The target is an SGNH hydrolase-type esterase domain-containing protein from Scleractinia.

Target sequence: MAVRILAFGNSLTEGWCEFGTRFHPYTLKLQNLIESECKTESIDIVNRGVSGETIDEMNARLPEVLDEGGPFDIVIILGGTNDLGMRLDENGEPLFSRLRSLHELALRHSPLSVAVTVPETGYETMDGYTVVREKRLQVNALLKNFVQQCGSKMLVSDLATKLPRESLSDEDRRTLWADHLHFSPAGYDRMGEIIFEDIRHCLSKTLNA

Starting antibody Fv, numbered sequentially along each chain: VH: EVQLVQSGAEVKKPGASVKVSCKASGYNILFFFTYWVRQAPGQGLEWIGEIYALEDKENFNEKFKSRATLTVDTSTSTAYLELSSLRSEDTAVYYCARNFRLDYWGQGTLVTVSS VL: DIQMTQSPSSLSASVGDRVTITCKASQNIDERLAWFQQKPGKAPKGLIYSASIRQSGVPSRFSGSGSGTDFTLTISSLQPEDFATYYCQQRYSRVRTFGQGTKVEIK

Structure prediction before any mutation:
Amino acid sequence: MAVRILAFGNSLTEGWCEFGTRFHPYTLKLQNLIESECKTESIDIVNRGVSGETIDEMNARLPEVLDEGGPFDIVIILGGTNDLGMRLDENGEPLFSRLRSLHELALRHSPLSVAVTVPETGYETMDGYTVVREKRLQVNALLKNFVQQCGSKMLVSDLATKLPRESLSDEDRRTLWADHLHFSPAGYDRMGEIIFEDIRHCLSKTLNA
Amino acid sequence: EVQLVQSGAEVKKPGASVKVSCKASGYNILFFFTYWVRQAPGQGLEWIGEIYALEDKENFNEKFKSRATLTVDTSTSTAYLELSSLRSEDTAVYYCARNFRLDYWGQGTLVTVSS
Amino acid sequence: DIQMTQSPSSLSASVGDRVTITCKASQNIDERLAWFQQKPGKAPKGLIYSASIRQSGVPSRFSGSGSGTDFTLTISSLQPEDFATYYCQQRYSRVRTFGQGTKVEIK
Repeated sequence: MAVRILAFGNSLTEGWCEFGTRFHPYTLKLQNLIESECKTESIDIVNRGVSGETIDEMNARLPEVLDEGGPFDIVIILGGTNDLGMRLDENGEPLFSRLRSLHELALRHSPLSVAVTVPETGYETMDGYTVVREKRLQVNALLKNFVQQCGSKMLVSDLATKLPRESLSDEDRRTLWADHLHFSPAGYDRMGEIIFEDIRHCLSKTLNA
Repeated sequence: EVQLVQSGAEVKKPGASVKVSCKASGYNILFFFTYWVRQAPGQGLEWIGEIYALEDKENFNEKFKSRATLTVDTSTSTAYLELSSLRSEDTAVYYCARNFRLDYWGQGTLVTVSS
Repeated sequence: DIQMTQSPSSLSASVGDRVTITCKASQNIDERLAWFQQKPGKAPKGLIYSASIRQSGVPSRFSGSGSGTDFTLTISSLQPEDFATYYCQQRYSRVRTFGQGTKVEIK
């Protein structure tokens, strides 16, 4: 009986790099790491990242993904990067509310939902865009609080803290980041490692249930 | 609400240039590819090229590469297509679109090239 | 460049008919295909992206399927407002290409 994981999101889940001519999703590395640790049963990671999607578009799509592809033991959700720059006059609360809806739907179809925090962008230090940094930090704080309220039904993977952008050396940034929004292939592999470390203890629970 | 509004129709002589504008509202033009497509009378859609201002990235259909220039002015939220050395076969409706899914298109700009 | 070939180039149909339009790519494009509808005198309108995902506001009678090189747009029960020209577009390479179009006319 395979453990089934849904990776749901946009370009950072699909693994978009080289301006859309190459895809190197974090789920490749995640699959390899889980298979190395969990040798008894097969693992099925279903990647449903769609580059360019906003959270509203993800909310419209998720019901069909869950109905047609389910059931899933774990749902991993990353979204919000495409939304951050769109409504500069809004704070993070409306964006968080839409992210919460994704997780609430996921929990009606899966025993575990994993919230991945929204990573840095390269433009949030530019003139006129510093509000984006504030919004992102607010959304991530609200996500962490929501995960805490949900107890054992949810986990957070704090990608934003564990894979920074602006605090990296120039060399490390060029290694892990391809542009202002997207990781390099090495960056996506690092994302897979981070998510694996954050969920690995629940994999034993899921397999032994 | 996402909207793309283009400049009005143009009549040009062969050898001239035309500059079509595309004003975006409801989103930040910096963070998306702006896509340019044309349609000659009674014909299908022909991709011209695209521009992504955040990364200074441009791609062109080879057919237009030597004659087309794409720019974005983020302060006015406006993209521009300039096509030089016009010929009669450049007579077409020119469209801009927000990239990736082309889910939002401008209304089109008719460019007529005639002597 | 990746060539996109639509079939048929035109068809006649009645309200209520099931309509199927195919699009073939000259090489593998995974699921990176979009479908557009265009009515006379209007800009194209996006219907489907990633081969099978309906854009918000598109009626459920429109569906897309396929991967690799062979793709299909289906209209399950044709409505009066569906008489239009339909285009596919590959999004696999940066040099985007369209199919030649399929015109759906009233019988």

All structures and effects described here come from computational prediction rather than measurement.

## Variant 1: H:E55T

We would expect H:E55T to bind more weakly than the starting design, which is the current lead. (H: and L: mark the binder's heavy and light chains; unprefixed residues are the target's.) In CDR-H2, H:E55 lies against F19, D179 and H180, and hydrogen-bonds to both the side chain and backbone of H180. Threonine keeps only a packing contact with H180. Losing the hydrogen bonds apparently costs more than is gained by removing a negative charge near D179.

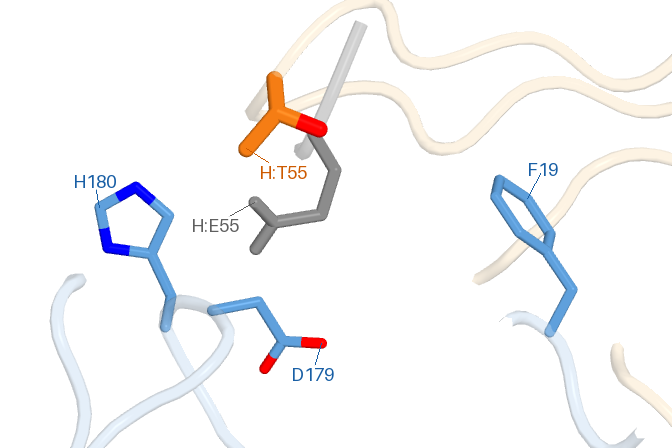
H:E55T beside F19, D179 and H180, with the old side chain gray, the new one orange and target residues blue. Here and below, any dashes link polar atoms that lie close in one sampled model; some don't hold up in repeat predictions, and the text doesn't count them.

## Variant 2: H:E55Y

The predicted interface of H:E55Y is far worse than that of the current lead. The variant cannot be placed reliably on the target, so its contacts are unknown. A bulky phenol is plausibly a poor substitute for the carboxylate that engages H180.

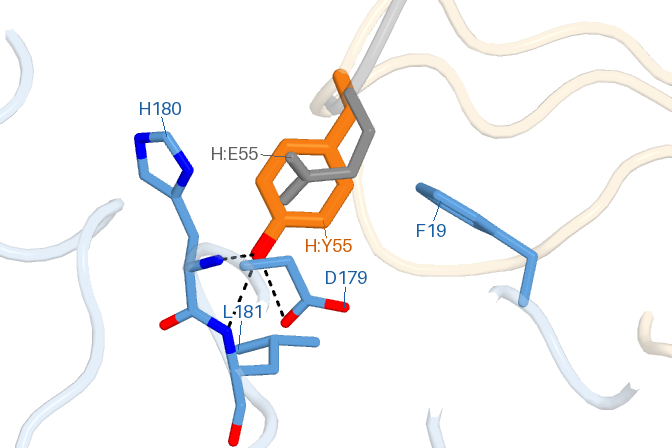
H:E55Y with target residues F19, D179, H180 and L181.

## Variant 3: H:L30F

H:L30F helps predicted binding and becomes the current lead. Leucine and phenylalanine both rest against Y129 from this CDR-H1 position, but an aromatic ring probably offers the tyrosine a broader, flatter partner. Nearby, H:F33 gains contact with W16.

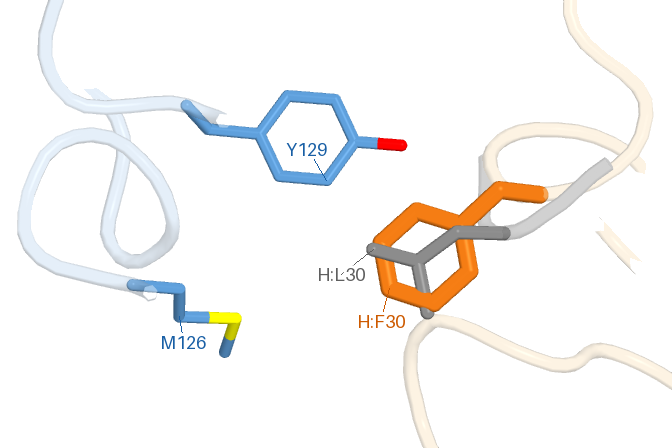
H:L30F with target residues M126 and Y129.

## Variant 4: L:Y49W

With the framework mutation L:Y49W, computed binding is essentially unchanged, and the current lead stays. The tyrosine packs against V50, whereas tryptophan only grazes V50 and E14. Meanwhile L:I53 reaches V50 and L:R96 hydrogen-bonds to the F19 backbone, which may offset the looser fit.

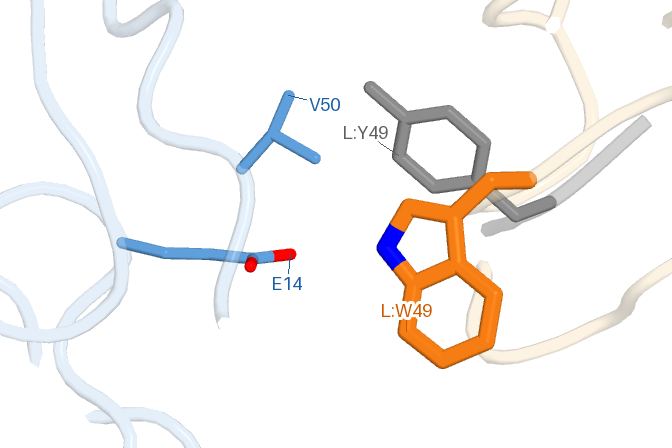
L:Y49W with target residues E14 and V50.

## Variant 5: H:F32L

The predicted affinity of H:F32L is roughly maintained, and the mutation is not adopted. In CDR-H1, phenylalanine touches G52, while leucine finds no consistent partner. Either that contact contributes little, or a new hydrogen bond from H:R101 to the S51 backbone compensates.

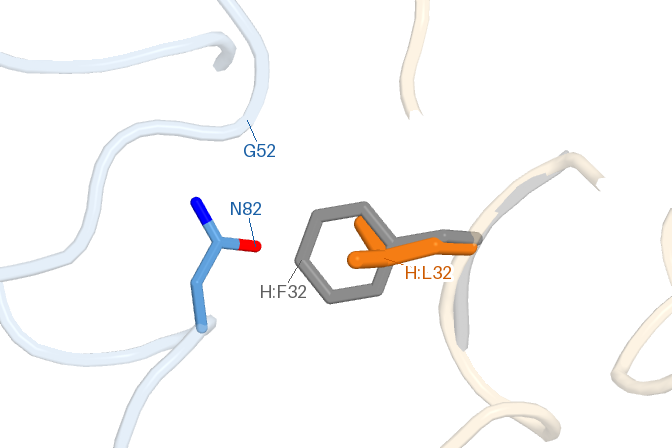
H:F32L with target residues G52 and N82.

## Variant 6: H:F31Y

The H:F31Y form is modelled to grip the target far less tightly than the current lead. Both rings sit against G85, Y123 and Y129. Elsewhere H:E55 loses contact with F19 and L:R96 gains a hydrogen bond to its backbone, which hardly explains so large a drop. One possibility is that this CDR-H1 site has no room or polar partner for the added hydroxyl.

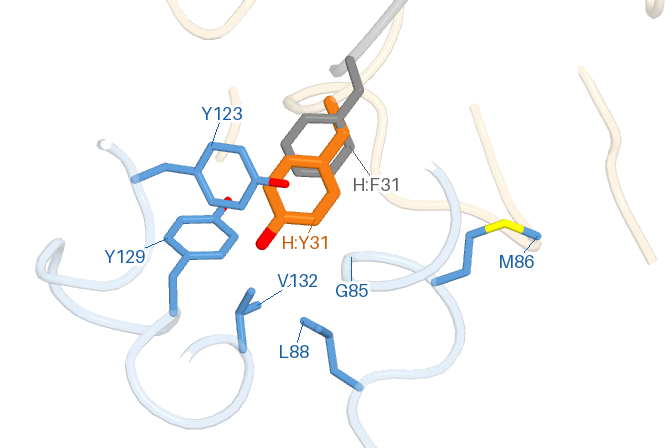
H:F31Y among target residues G85, M86, L88, Y123, Y129 and V132.

## Variant 7: L:R91F

For L:R91F, we would expect stronger binding than for the current lead, and the mutation is carried forward. This CDR-L3 position is peripheral: arginine brushes G20 and T21, and phenylalanine brushes G20 and F23. The larger changes are in CDR-H3, where H:F100 shifts from S51 onto G20 and F23, and H:R101 hydrogen-bonds to the S51 backbone. The benefit thus seems indirect, with a nonpolar neighbor helping to seat that loop.

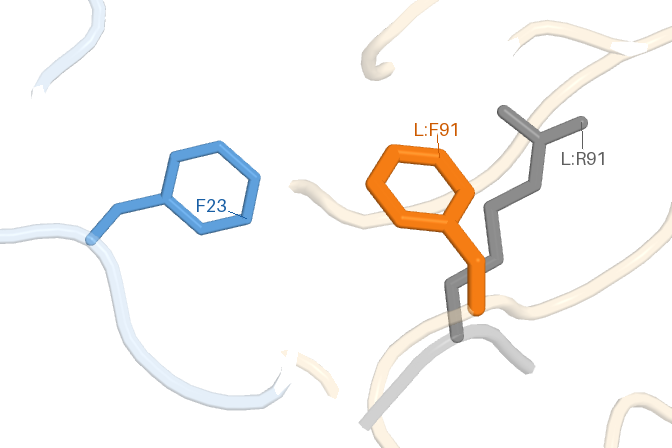
L:R91F with target residue F23.

## Variant 8: L:R32K

L:R32K likely forms a poorer interface than the current lead, according to the prediction. Lysine preserves both the positive charge and the contact with F23 at this CDR-L1 position. However, H:N28 loses its hydrogen bond to the G85 backbone, and H:R98 its salt bridge with E57. Arginine's flat guanidinium group may help set the orientation of the whole Fv.

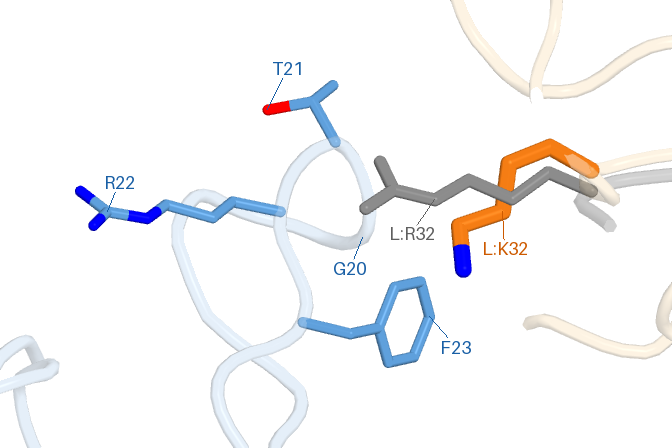
L:R32K with target residues G20, T21, R22 and F23.

## Variant 9: H:F31I + H:K57Y

Together, H:F31I + H:K57Y help computed binding, and both enter the current lead. Isoleucine keeps the contacts with G85 and Y123 but gives up Y129, to which H:N28 now hydrogen-bonds. In CDR-H2, tyrosine replaces lysine against F19, pairing two aromatic rings. A compact nonpolar group at H:31 would fit with the poor result for tyrosine there, but neither mutation is tested alone, so the credit cannot be assigned.

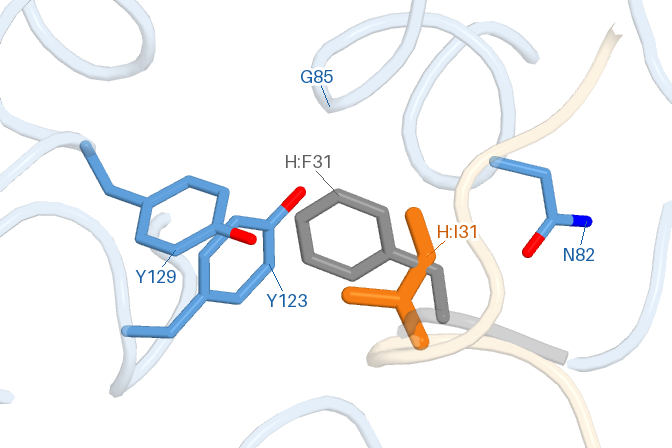
H:F31I with target residues N82, G85, Y123 and Y129.

## Variant 10: H:L54F + L:Y49D

The binder receives H:L54F + L:Y49D, and the predicted outcome is a steep decline from the current lead. In CDR-H2, phenylalanine retains leucine's contacts with Y123, H180 and L181 and adds M126. By now L:Y49 packs against V50 and E14 and hydrogen-bonds to the latter; aspartate merely skims V50.

H:R101 also switches its salt bridge from E57 to E14 and loses its hydrogen bonds to the S51 and G52 backbone. A small acid replacing a ring near E14 is a plausible cause, although H:L54F cannot be excluded.

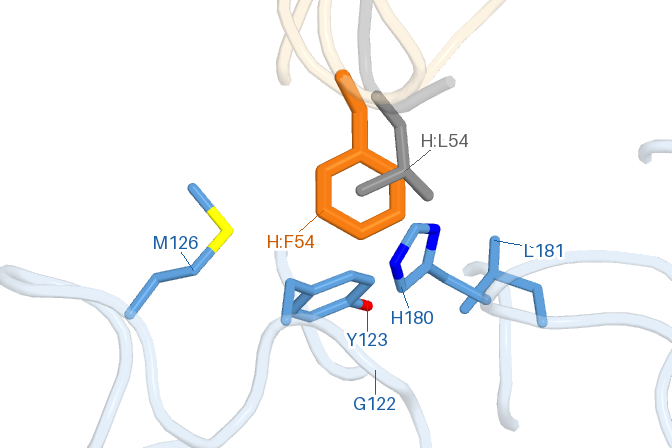
H:L54F with target residues G122, Y123, M126, H180 and L181.

## Variant 11: H:F100P

The modelled affinity of H:F100P decreases relative to the current lead. In CDR-H3, phenylalanine spans W16, G20 and F23, whereas proline touches only S51. The neighboring H:N99 also loses its hydrogen bond to the G52 backbone. Proline probably both vacates an aromatic patch and constrains the loop unfavorably.

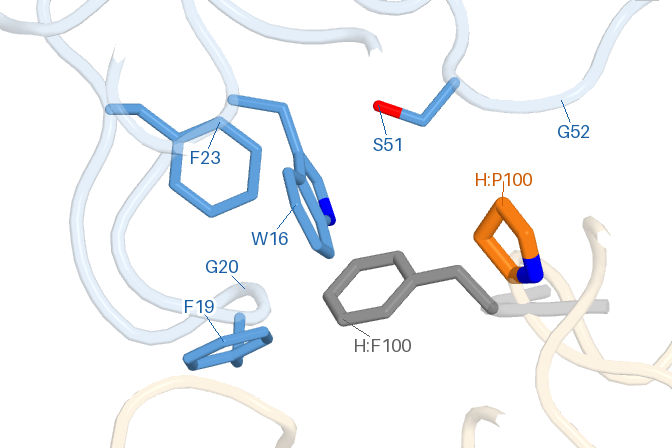
H:F100P with target residues W16, F19, G20, F23, S51 and G52.

## Variant 12: H:F100P + H:D103N

The H:F100P + H:D103N form is predicted to hold the target less tightly than the current lead. Asparagine removes a like-charge pairing with E57 at the base of CDR-H3, and H:Y104 gains a hydrogen bond to that glutamate. Yet proline, now against S51 and G52, again leaves the aromatic patch, and both H:N99 and H:R101 lose their bonds to the G52 backbone. Any electrostatic relief appears too small to compensate.

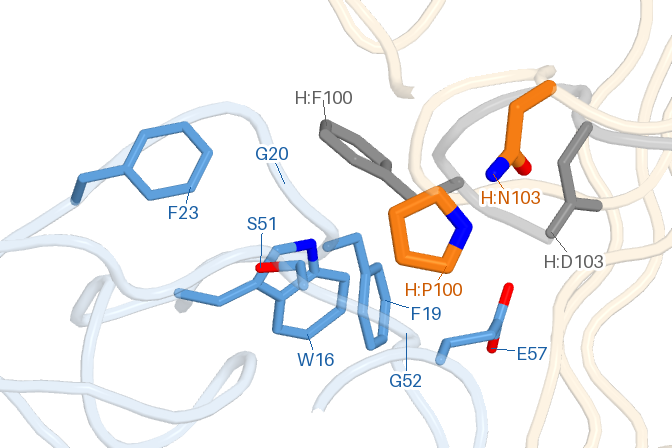
H:F100P + H:D103N with target residues W16, F19, G20, F23, S51, G52 and E57.

## Variant 13: H:E55D

We would expect H:E55D to bind on par with the current lead, which is retained. Though shorter, aspartate reproduces glutamate's packing and its hydrogen bonds to H180. Taken with the threonine and tyrosine variants, this suggests that the carboxylate matters more than its exact reach, even with D179 nearby.

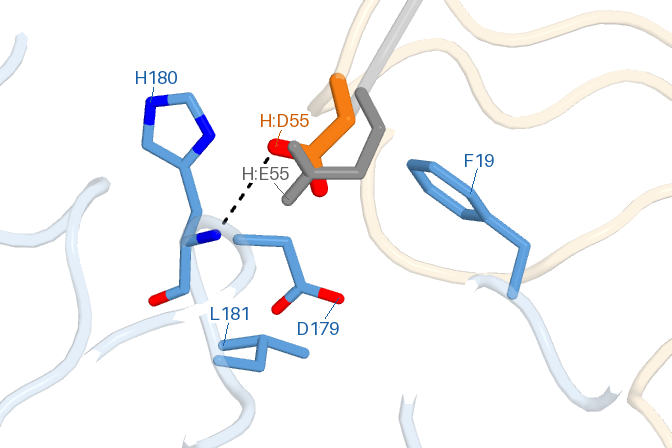
H:E55D with target residues F19, D179, H180 and L181.

## Variant 14: L:R94L

The computed interface of L:R94L is far worse than that of the current lead. Both side chains contact T21 from CDR-L3, so local packing does not explain the result. The losses lie in the heavy chain, where H:N28 and H:I31 disengage from G85, and H:N99 loses its hydrogen bond to G52. The arginine may help maintain the overall binding geometry.

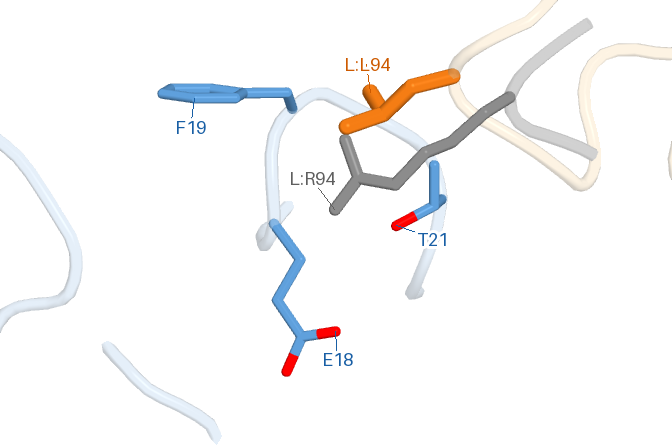
L:R94L with target residues E18, F19 and T21.

## Variant 15: H:F100P + L:R94L

Combining H:F100P + L:R94L hurts predicted binding, and the current lead stands. Proline again trades W16, G20 and F23 for S51, while leucine touches F19 as well as T21. CDR-H1 gains packing on Y123, L181 and G52, but H:I31 leaves G85 and H:N28 loses its hydrogen bonds to G85 and Y129. The decline is smaller than with L:R94L alone, so the two penalties do not seem to add.

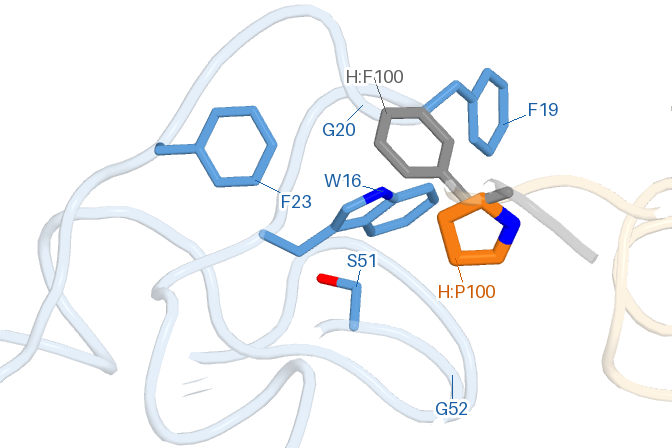
H:F100P with target residues W16, F19, G20, F23, S51 and G52.

## The final design

The best design is variant 9, carrying H:L30F + H:F31I + H:K57Y + L:R91F. It is predicted to bind far better than the starting design, with a confidently modelled interface.

Final sequence: VH: EVQLVQSGAEVKKPGASVKVSCKASGYNIFIFFTYWVRQAPGQGLEWIGEIYALEDYENFNEKFKSRATLTVDTSTSTAYLELSSLRSEDTAVYYCARNFRLDYWGQGTLVTVSS VL: DIQMTQSPSSLSASVGDRVTITCKASQNIDERLAWFQQKPGKAPKGLIYSASIRQSGVPSRFSGSGSGTDFTLTISSLQPEDFATYYCQQFYSRVRTFGQGTKVEIK

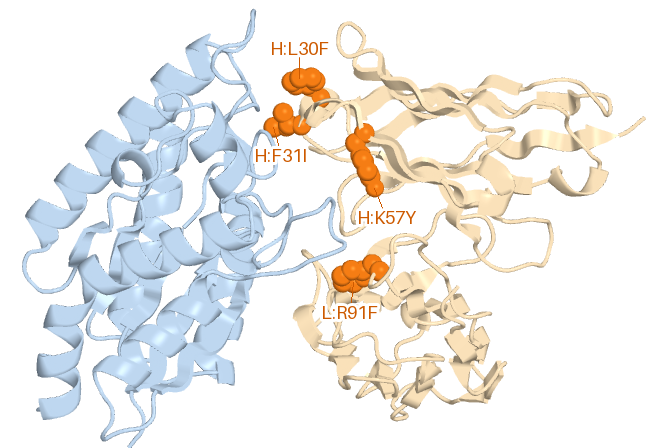
The final complex, with the target pale blue, the binder pale orange and side chains that differ from the start as orange spheres.

## What the predictions favor

The predictions favor nonpolar packing on the target's aromatic loop residues: phenylalanine at H:30 against Y129, and at H:100 against W16, G20 and F23, with another beside it at L:91. Isoleucine at H:31, against G85 and Y123, and tyrosine at H:57, against F19, are supported as a pair.

Polar contacts appear to hold this packing in place. H180 favors a carboxylate of either length at H:55. Hydrogen bonds from H:N28, H:N99 and H:R101 to the backbone at G85, G52 and S51, and the salt bridge from H:R101 to E57, are worth preserving, since weaker predictions often involve losing some of them. Arginine is preferred at L:32 and L:94, and an aromatic ring is the safer choice at L:49.

The substitutions to avoid are tyrosine at H:31, threonine or tyrosine at H:55, proline at H:100, lysine at L:32, leucine at L:94, and the combination H:L54F + L:Y49D.